The starting design is an antibody Fv directed at the GpW protein from Pseudomonadota. Every structure and outcome described here is computed, and none is measured.

Target: MAFTAEQLATLESAAASGTLRVQFGDKVVQYQTLPDLLAAIRLARSDVLDDNTRCITRRRYAIYDRS

Starting design: VH: QVQLVQSGAEVKKPGSSVKVSCRASGGTFDDHRYSWVRQAPGQGLEWMGGIVPALDLTHYAQKFQGRVTITADASTSTAYMELSSLRSEDTAVYYCARAEYYRDPEYGYYTLYFDYWGQGTLVTVSS VL: AIRMTQSPSSVSASVGDRVTITCRASQSIGYNLAWYQQKPGKAPKLLIYSASSLASGVPSRFSGSGSGTDFTLTISSLQPEDFATYYCQQKDSSGITFGPGTKVDIK

Predicted complex (target, then binder):
């Protein structure tokens, strides 16, 4: 299952506050490094953007545009 | 070797704003967290906030919420701190610092500490 | 937010003395405690992270101990270059807090 908007917000809050431990309800994910957490956030942002695009708009916003 | 080089000293009037820069070199910029810590004359260290430049994610100390803005420019590897509505008690040396993380392999705790510091920027607020 | 205290606020000591500095957190912070040395006009320098881990290049006469709320920095045999102010630092969900500092002066 792709990341949800709520899961994205949780990941971003963890990175902003300077932790690598992320709690999703009763599950905990422990990232080894900050780059690993940032990679997960990039994927989650892409998942949330893709859901919004499928629903209403045809604009694209994808991770590969940052290369 | 990582270096953090800050902008020069500033003299400001009460009510104005100051923007201090911190250029990082000797490593990747985007993949780290940068913080701002100030020290009034003869006083201790006070954390103001931090940023993760890669995703523009910020966290501010409650005391400074609403007065401090922390930004970053990845193209110049530079972090910025802007403090508004300056008062005489904002006279301090302002440091930028890069955060590092330690994950305890046995217990899984994370700790955060500052291993690289800028040289400091004196901001003097006087009428 | 978690409050940090340090004791003593200052100490006068001679070269060769054993110096012990304590840091206390108002709530448990586990091992999330670092120690810094700061000399006048200079940025702080990391000494200890994760309560007891010695940072790279820091002499072995420095040691850290403790967990939870009570932490100790020890200098086993004070050297002339160790006269400085020492700060502890914690991190929690609200941010980062430094202790008020302990100044180590020449007796």
């Amino acid at each position: 299952m792709a990341f949800t908007a709520e899961q994205l917000a949780t990941l971003e809050s963890a990175a902003a506050s300077g932790t690598l431990r992320v709690q999703f309800g009763d599950k905990v994910v422990q990232y080894q490094t900050l780059p690993d957490l940032l990679a997960a956030i990039r994927l989650a942002r892409s998942d949330v953007l893709d859901d919004n695009t499928r629903c209403i708009t045809r604009r694209r916003y994808a991770i590969y545009d940052r290369s | 070797q990582v270096q953090l080089v800050q902008s020069g000293a500033e003299v400001k009037k009460p009510g104005s704003s100051v923007k201090v820069s911190c250029r990082a070199s000797g490593g990747t910029f985007d993949d780290h967290r940068y913080s701002w810590v100030r020290q009034a004359p003869g006083q201790g260290l006070e954390w103001m906030g931090g940023i993760v430049p890669a995703l523009d994610l910020t966290h501010y100390a409650q005391k400074f919420q609403g007065r401090v803005t922390i930004t970053a420019d990845a193209s110049t590897s530079t972090a910025y701190m802007e403090l508004s509505s300056l008062r005489s008690e904002d006279t301090a040396v302002y440091y930028c610092a890069r955060a590092e993380y330690y994950r305890d392999p046995e217990y899984g705790y994370y700790t955060l500490y500052f291993d690289y510091w800028g040289q400091g920027t004196l901001v003097t607020v006087s009428s | 937010a978690i409050r940090m205290t340090q004791s003593p606020s200052s100490v006068s000591a001679s070269v060769g003395d054993r110096v012990t500095i304590t840091c206390r957190a108002s709530q448990s912070i586990g091992y999330n405690l670092a120690w810094y040395q700061q000399k006048p006009g200079k940025a702080p320098k990391l000494l200890i992270y994760s309560a007891s881990s010695l940072a790279s290049g820091v002499p072995s006469r420095f040691s850290g101990s403790g967990s939870g709320t009570d932490f100790t920095l020890t200098i086993s045999s004070l050297q002339p270059e160790d006269f400085a102010t020492y700060y502890c630092q914690q991190k929690d969900s609200s941010g980062i807090t430094f202790g008020p500092g302990t100044k180590v002066d020449i007796k």

Numbering runs sequentially along each chain, without an antibody scheme. Binder residues are marked VH or VL.

VH supplies most of the modelled interface. Along one target helix, VH Asp31 meets Pro35, VH Val52 meets Leu38, and VH Leu55 lies across Leu38, Ile41, Arg42 and Arg45. VH Arg33, Leu57 and His59, together with VL Lys91, cover the target's other helix and the start of the following loop, from Glu12 to Gly18. From CDR-H3, VH Tyr101, Tyr110 and Leu112 reach that loop and its surroundings.

## Mutant 1

With VH Asp31Ile + His59Leu, predicted affinity decreases sharply. In the starting design, VH Asp31 rests on target Pro35 and VH His59 on target Ala16 and Ser17. Both polar side chains become hydrocarbons, but the mutant cannot be placed reliably on the target, so its contacts are unknown. The starting design remains the reference, the best design so far.

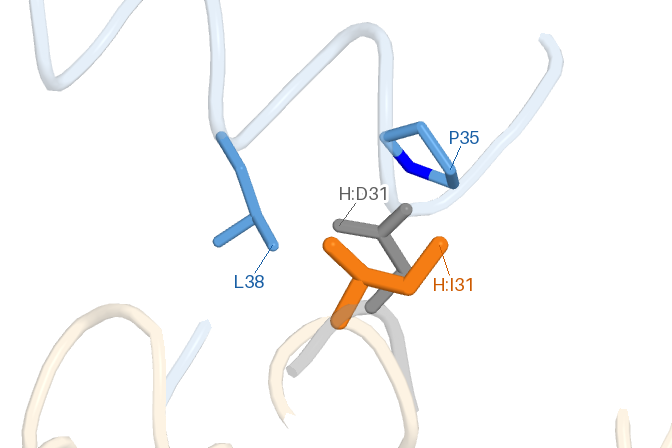
VH Asp31Ile overlaid on the earlier pose, with the old side chain in gray, the new one in orange, and target Pro35 and Leu38 in blue. Each close-up shows one of several predicted models, with close polar atoms joined by dashes; the text counts only contacts that most of the models share.

## Mutant 2

VH Leu55Phe is computed to be favorable. Like the leucine, the phenylalanine lies against target Leu38, Ile41, Arg42 and Arg45. A hydrogen bond from its backbone to Arg45 disappears, while neighboring VH Ala54 gains contact with target Leu38. A broad, flat ring probably suits this patch of aliphatic side chains and arginine stems. This mutant becomes the reference.

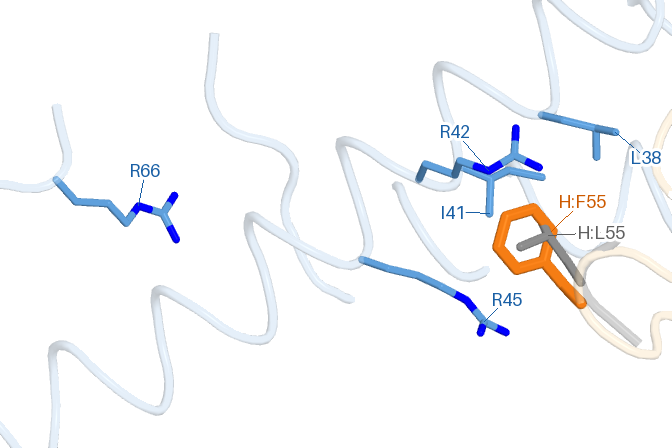
VH Leu55Phe beside target Leu38, Ile41, Arg42 and Arg45.

## Mutant 3

The modelled interface improves with VH Asp31Glu + Arg33Tyr. The longer VH Glu31 keeps target Pro35 and also reaches Leu38. VH Tyr33 retains the arginine's contact with target Gly18 and its hydrogen bond to the Ala16 backbone, but not the one to Ala15. Elsewhere, VH Val52 picks up target Leu34 and VH Arg103 leaves target Gln32.

Fuller coverage of the helix may outweigh the lost hydrogen bond, although the two mutations cannot be judged separately. Both carry forward.

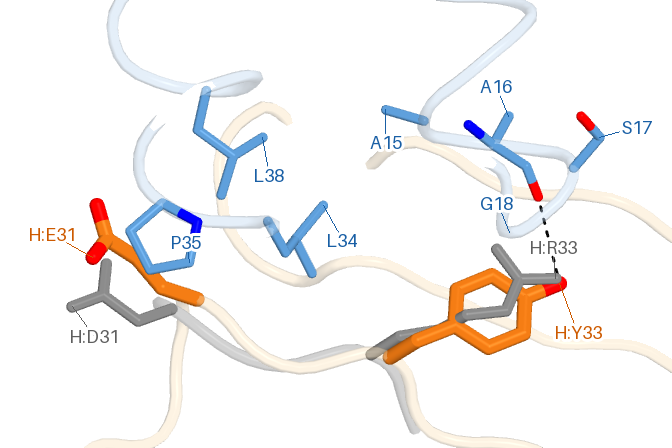
VH Asp31Glu + Arg33Tyr with target Ala15 through Gly18, Leu34, Pro35 and Leu38.

## Mutant 4

For VH Phe55Trp + Tyr101Asp, the predicted effect is strongly negative. The tryptophan touches the same helix residues as the phenylalanine. VH Tyr101 spans target Gly18, Leu20 and Leu34, whereas the aspartate meets Thr33 and hydrogen-bonds to the Leu34 backbone. VH Val52 also loses target Leu34, and VH Tyr110 loses target Gln30.

Replacing a ring with a charge beside two leucines is a plausible cost, though the bulkier tryptophan may contribute. The reference stays.

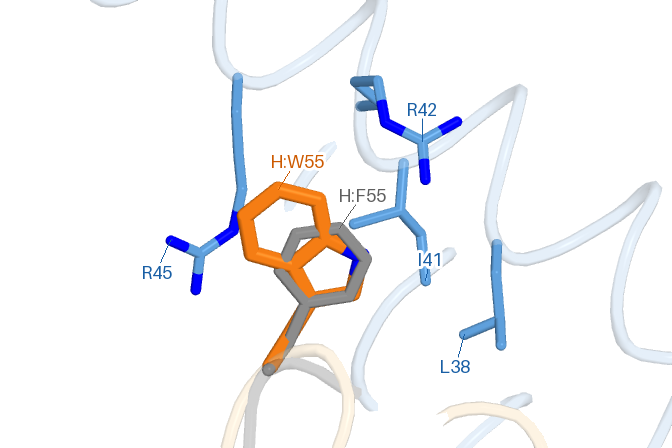
VH Phe55Trp with target Leu38, Ile41, Arg42 and Arg45.

## Mutant 5

VH Gly108Arg + Asp115Pro increases predicted affinity. VH residue 108 only grazes target Gln30 in either form, and VH residue 115 has no lasting contact before or after, so the contacts do not explain the gain. Removing a glycine and adding a proline could both restrict the shape of CDR-H3, but that is conjecture. The pair enters the reference.

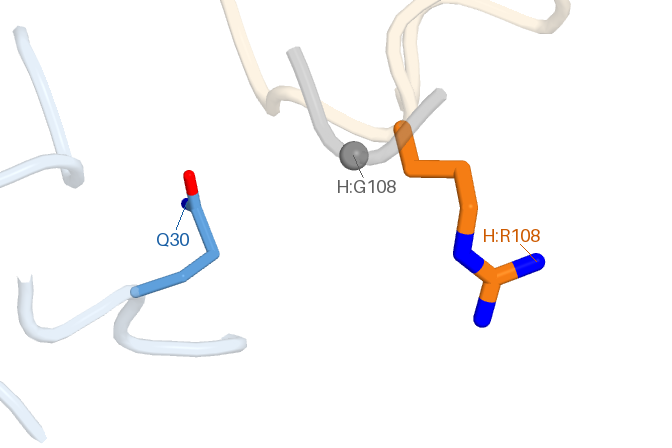
VH Gly108Arg near target Gln30.

## Mutant 6

Predicted affinity is essentially unchanged by VH Tyr102Gln + Arg103Lys. Neither original residue engages the target steadily, nor does the new glutamine. The lysine hydrogen-bonds to target Gln32, and further bonds link VH Tyr101 to the target Gly18 backbone and VL Lys91 to target Thr19. Such bonds may bring little because they replace bonds to water. Neither mutation is kept.

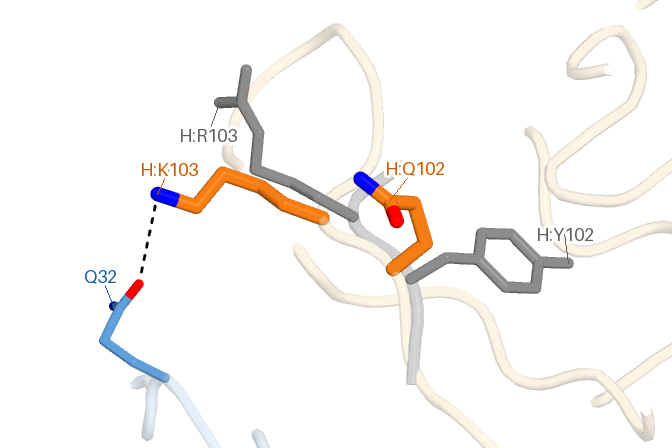
VH Tyr102Gln + Arg103Lys with target Gln32.

## Mutant 7

With VH Leu57Val + Tyr110Asp, the modelled interface deteriorates severely. The valine keeps the leucine's contacts with target Glu12 and Ala16 and adds Ala15. The tyrosine lies on target Leu20, Gln30 and Gln32; the aspartate still touches Leu20 and hydrogen-bonds to Thr19, Gln30 and the backbone of Leu20 and Arg21. VL Lys91 loses its bond to the target Ser17 backbone.

Stripping water from a carboxylate may cost more than the new bonds repay, although the valine's share is unknown. The reference stands.

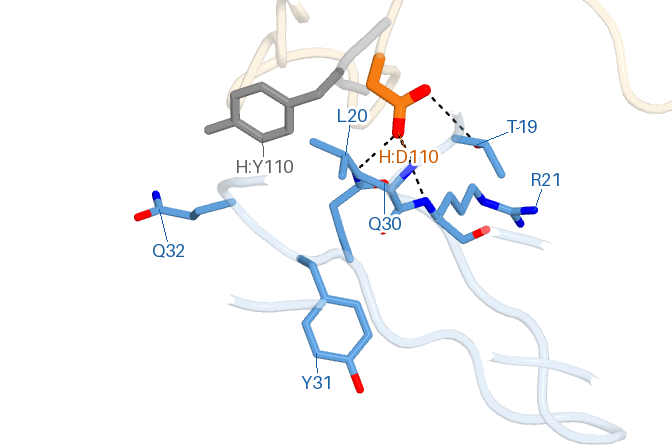
VH Tyr110Asp among target Thr19 through Arg21 and Gln30 through Gln32.

## Mutant 8

VH Leu57Gly + Tyr109Pro is computed to be unfavorable. Without a side chain, VH residue 57 loses target Glu12 and only brushes Ala16. The proline gives up the tyrosine's contact with target Arg21. VH Phe55 now reaches target Glu12, Ala15 and Ala16 while leaving Arg42, and VH Val52 loses target Leu34.

The ring seems to drift toward the vacated space, suggesting that VH Leu57 helps position its neighbors. Both mutations are dropped.

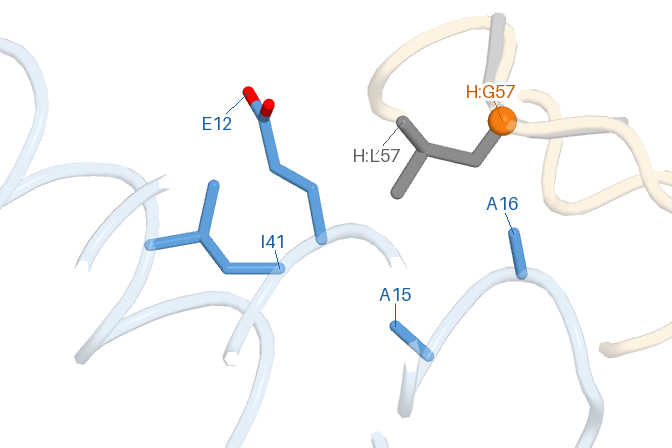
VH Leu57Gly with target Glu12, Ala15, Ala16 and Ile41.

## Mutant 9

VH Phe55Ile + Thr58Met brings a large decrease in predicted affinity. The isoleucine keeps target Leu38, Ile41 and Arg45 and restores the backbone hydrogen bond to Arg45, but misses Arg42. VH Val52 and Ala54 lose target Leu34 and Leu38, respectively. VH residue 58 stays at the fringe of target Ala16.

This fits the idea that coverage of the helix matters more than that hydrogen bond, though the methionine could also disturb the loop. The reference is retained.

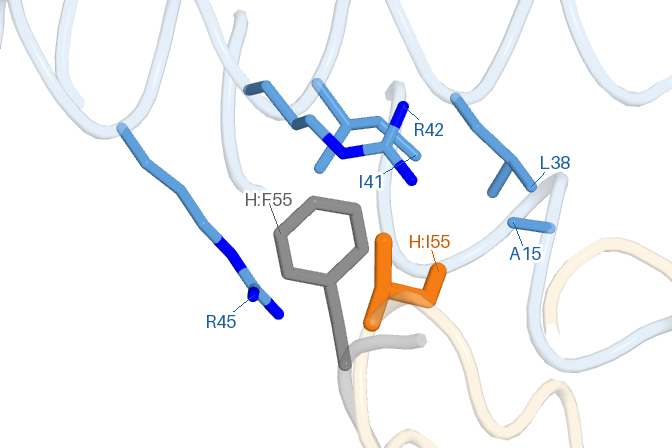
VH Phe55Ile with target Ala15, Leu38, Ile41, Arg42 and Arg45.

## Mutant 10

The predicted effect of VH Arg108Asn + VL Ser93Thr is neutral. Before and after, the VH position only skims target Gln30 and the VL position target Ser17. The gain in mutant 5 therefore seems not to require arginine specifically. The reference does not change.

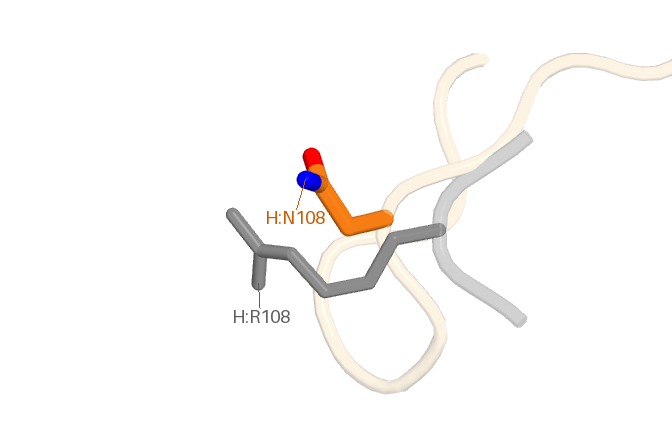
VH Arg108Asn, with no target residue near enough to be drawn.

## Mutant 11

VH Tyr109Asn + Tyr110Val leaves predicted affinity about level. The asparagine loses the contact with target Arg21, and the valine keeps target Leu20 while releasing Gln30 and Gln32. VL Lys91 gains a hydrogen bond to target Thr19. Neither ring appears essential, and a small nonpolar contact with target Leu20 may suffice. The reference keeps both tyrosines.

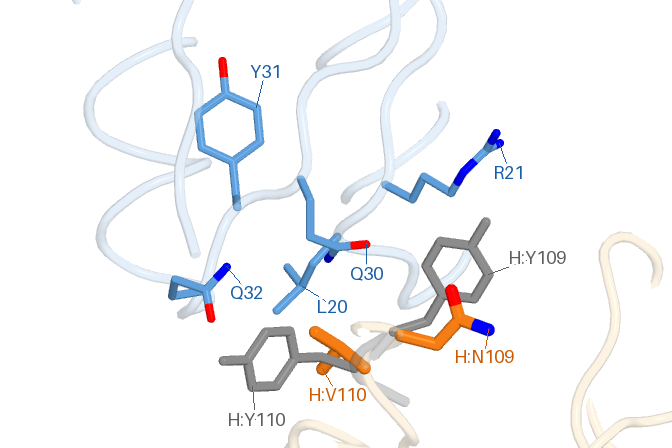
VH Tyr109Asn + Tyr110Val with target Leu20, Arg21 and Gln30 through Gln32.

## Mutant 12

VH Tyr33Ser + Phe55Trp is computed to be highly unfavorable. In the reference, VH Tyr33 bonds to the target Ala16 backbone and covers Ser17 and Gly18, while VH Phe55 sits on the helix patch from target Leu38 to Arg45. The mutant yields no dependable binding geometry. Serine may be too short or tryptophan too large, and neither is carried forward.

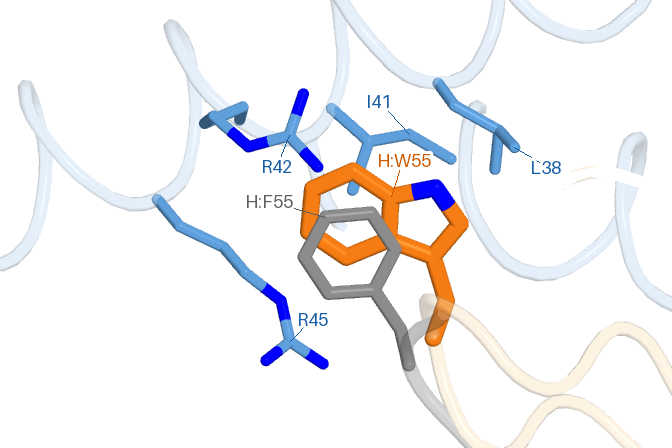
VH Phe55Trp superimposed on the earlier pose, with target Leu38, Ile41, Arg42 and Arg45.

## Mutant 13

The modelled interface deteriorates markedly with VH Val52Ile + Tyr110Phe. The isoleucine adds target Ala15 to the valine's Leu34 and Leu38, and the phenylalanine keeps target Leu20 and Gln30 but loses Gln32. In CDR-H1, VH Glu31 leaves target Pro35, and VH Tyr33 loses both target Gly18 and its bond to Ala16.

Since VH position 110 tolerates valine in mutant 11, crowding by the extra carbon at VH position 52 is a reasonable suspicion, though untested alone. The reference holds.

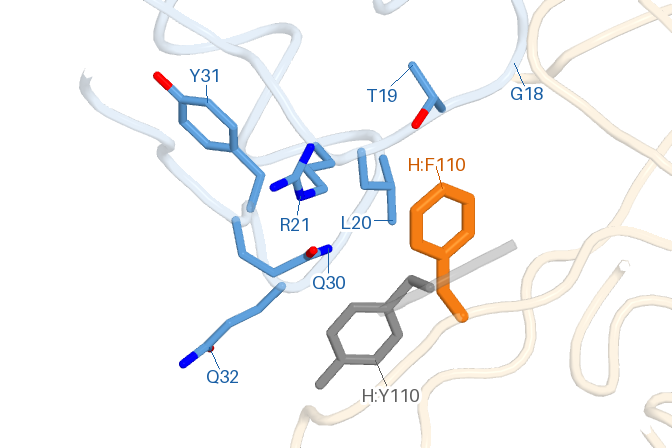
VH Tyr110Phe with target Gly18 through Arg21 and Gln30 through Gln32.

## Mutant 14

VH Glu31Asp + Phe114Leu has no appreciable predicted effect. In the current reference, VH Glu31 touches target Pro35 and Leu38 and forms a salt bridge with Arg42; the shorter aspartate makes only glancing contact with Leu34, Pro35 and Leu38. VH residue 114 has no persistent contact in either form. The salt bridge thus appears dispensable. The reference stays as it is.

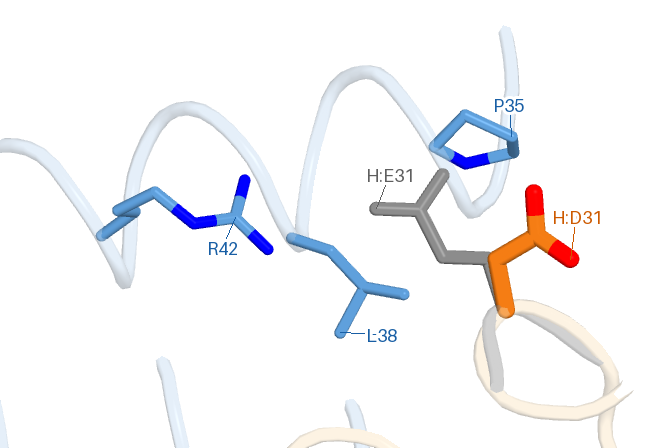
VH Glu31Asp with target Pro35, Leu38 and Arg42.

## Mutant 15

With VH Glu31Ile + Val52Asn, predicted affinity decreases steeply. The mutations remove the charge facing target Arg42 and put a polar amide where valine meets target Leu34 and Leu38. The amide plausibly suits those leucines poorly, but the mutant's placement is too uncertain to show new contacts. Neither mutation is adopted.

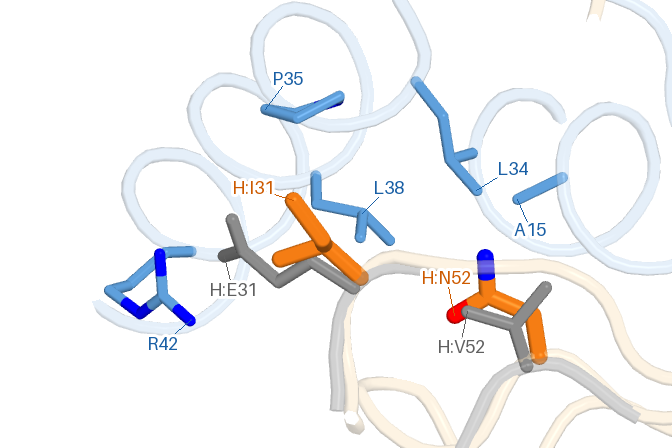
VH Glu31Ile + Val52Asn laid onto the earlier pose, with target Ala15, Leu34, Pro35, Leu38 and Arg42.

## Final design

The best design overall is mutant 5, carrying VH Asp31Glu + Arg33Tyr + Leu55Phe + Gly108Arg + Asp115Pro with VL unchanged. Its predicted affinity is far higher than that of the starting design, and its interface is modelled with moderate confidence.

Final sequence: VH: QVQLVQSGAEVKKPGSSVKVSCRASGGTFDEHYYSWVRQAPGQGLEWMGGIVPAFDLTHYAQKFQGRVTITADASTSTAYMELSSLRSEDTAVYYCARAEYYRDPEYRYYTLYFPYWGQGTLVTVSS VL: AIRMTQSPSSVSASVGDRVTITCRASQSIGYNLAWYQQKPGKAPKLLIYSASSLASGVPSRFSGSGSGTDFTLTISSLQPEDFATYYCQQKDSSGITFGPGTKVDIK

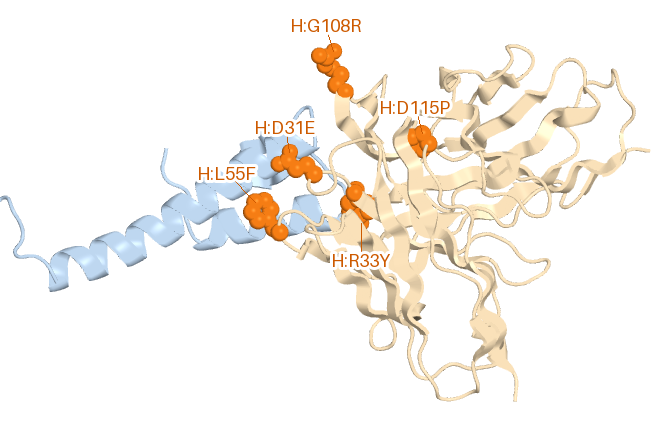
The whole final complex, with the target in pale blue, the binder in pale orange and side chains that differ from the start as orange spheres.

## What the predictions favor

The predictions favor closely fitted nonpolar contact along the target helix from Leu34 to Arg45. Phenylalanine at VH 55 is the only gain isolated by a single mutation, so the other preferences are inferred from pairs. They point to a compact valine at VH 52, a leucine at VH 57 over target Glu12 and Ala16, and a tyrosine at VH 101 bridging target Leu20 and Leu34. At VH 33, tyrosine offers both a hydrogen bond to the target backbone and cover for target Ser17 and Gly18.

The edges allow more freedom. VH 31 accepts either acidic residue, VH 108 arginine or asparagine, and VH 110 tyrosine or valine. Proline at VH 115 accompanies a predicted gain without steady target contact.

The predictions disfavor mutants with aspartate at VH 101 or 110, isoleucine or asparagine at VH 52, isoleucine at VH 31, tryptophan or isoleucine at VH 55, or a shortened side chain at VH 33 or 57. On this target, preserving the nonpolar fit is expected to matter more than adding hydrogen bonds.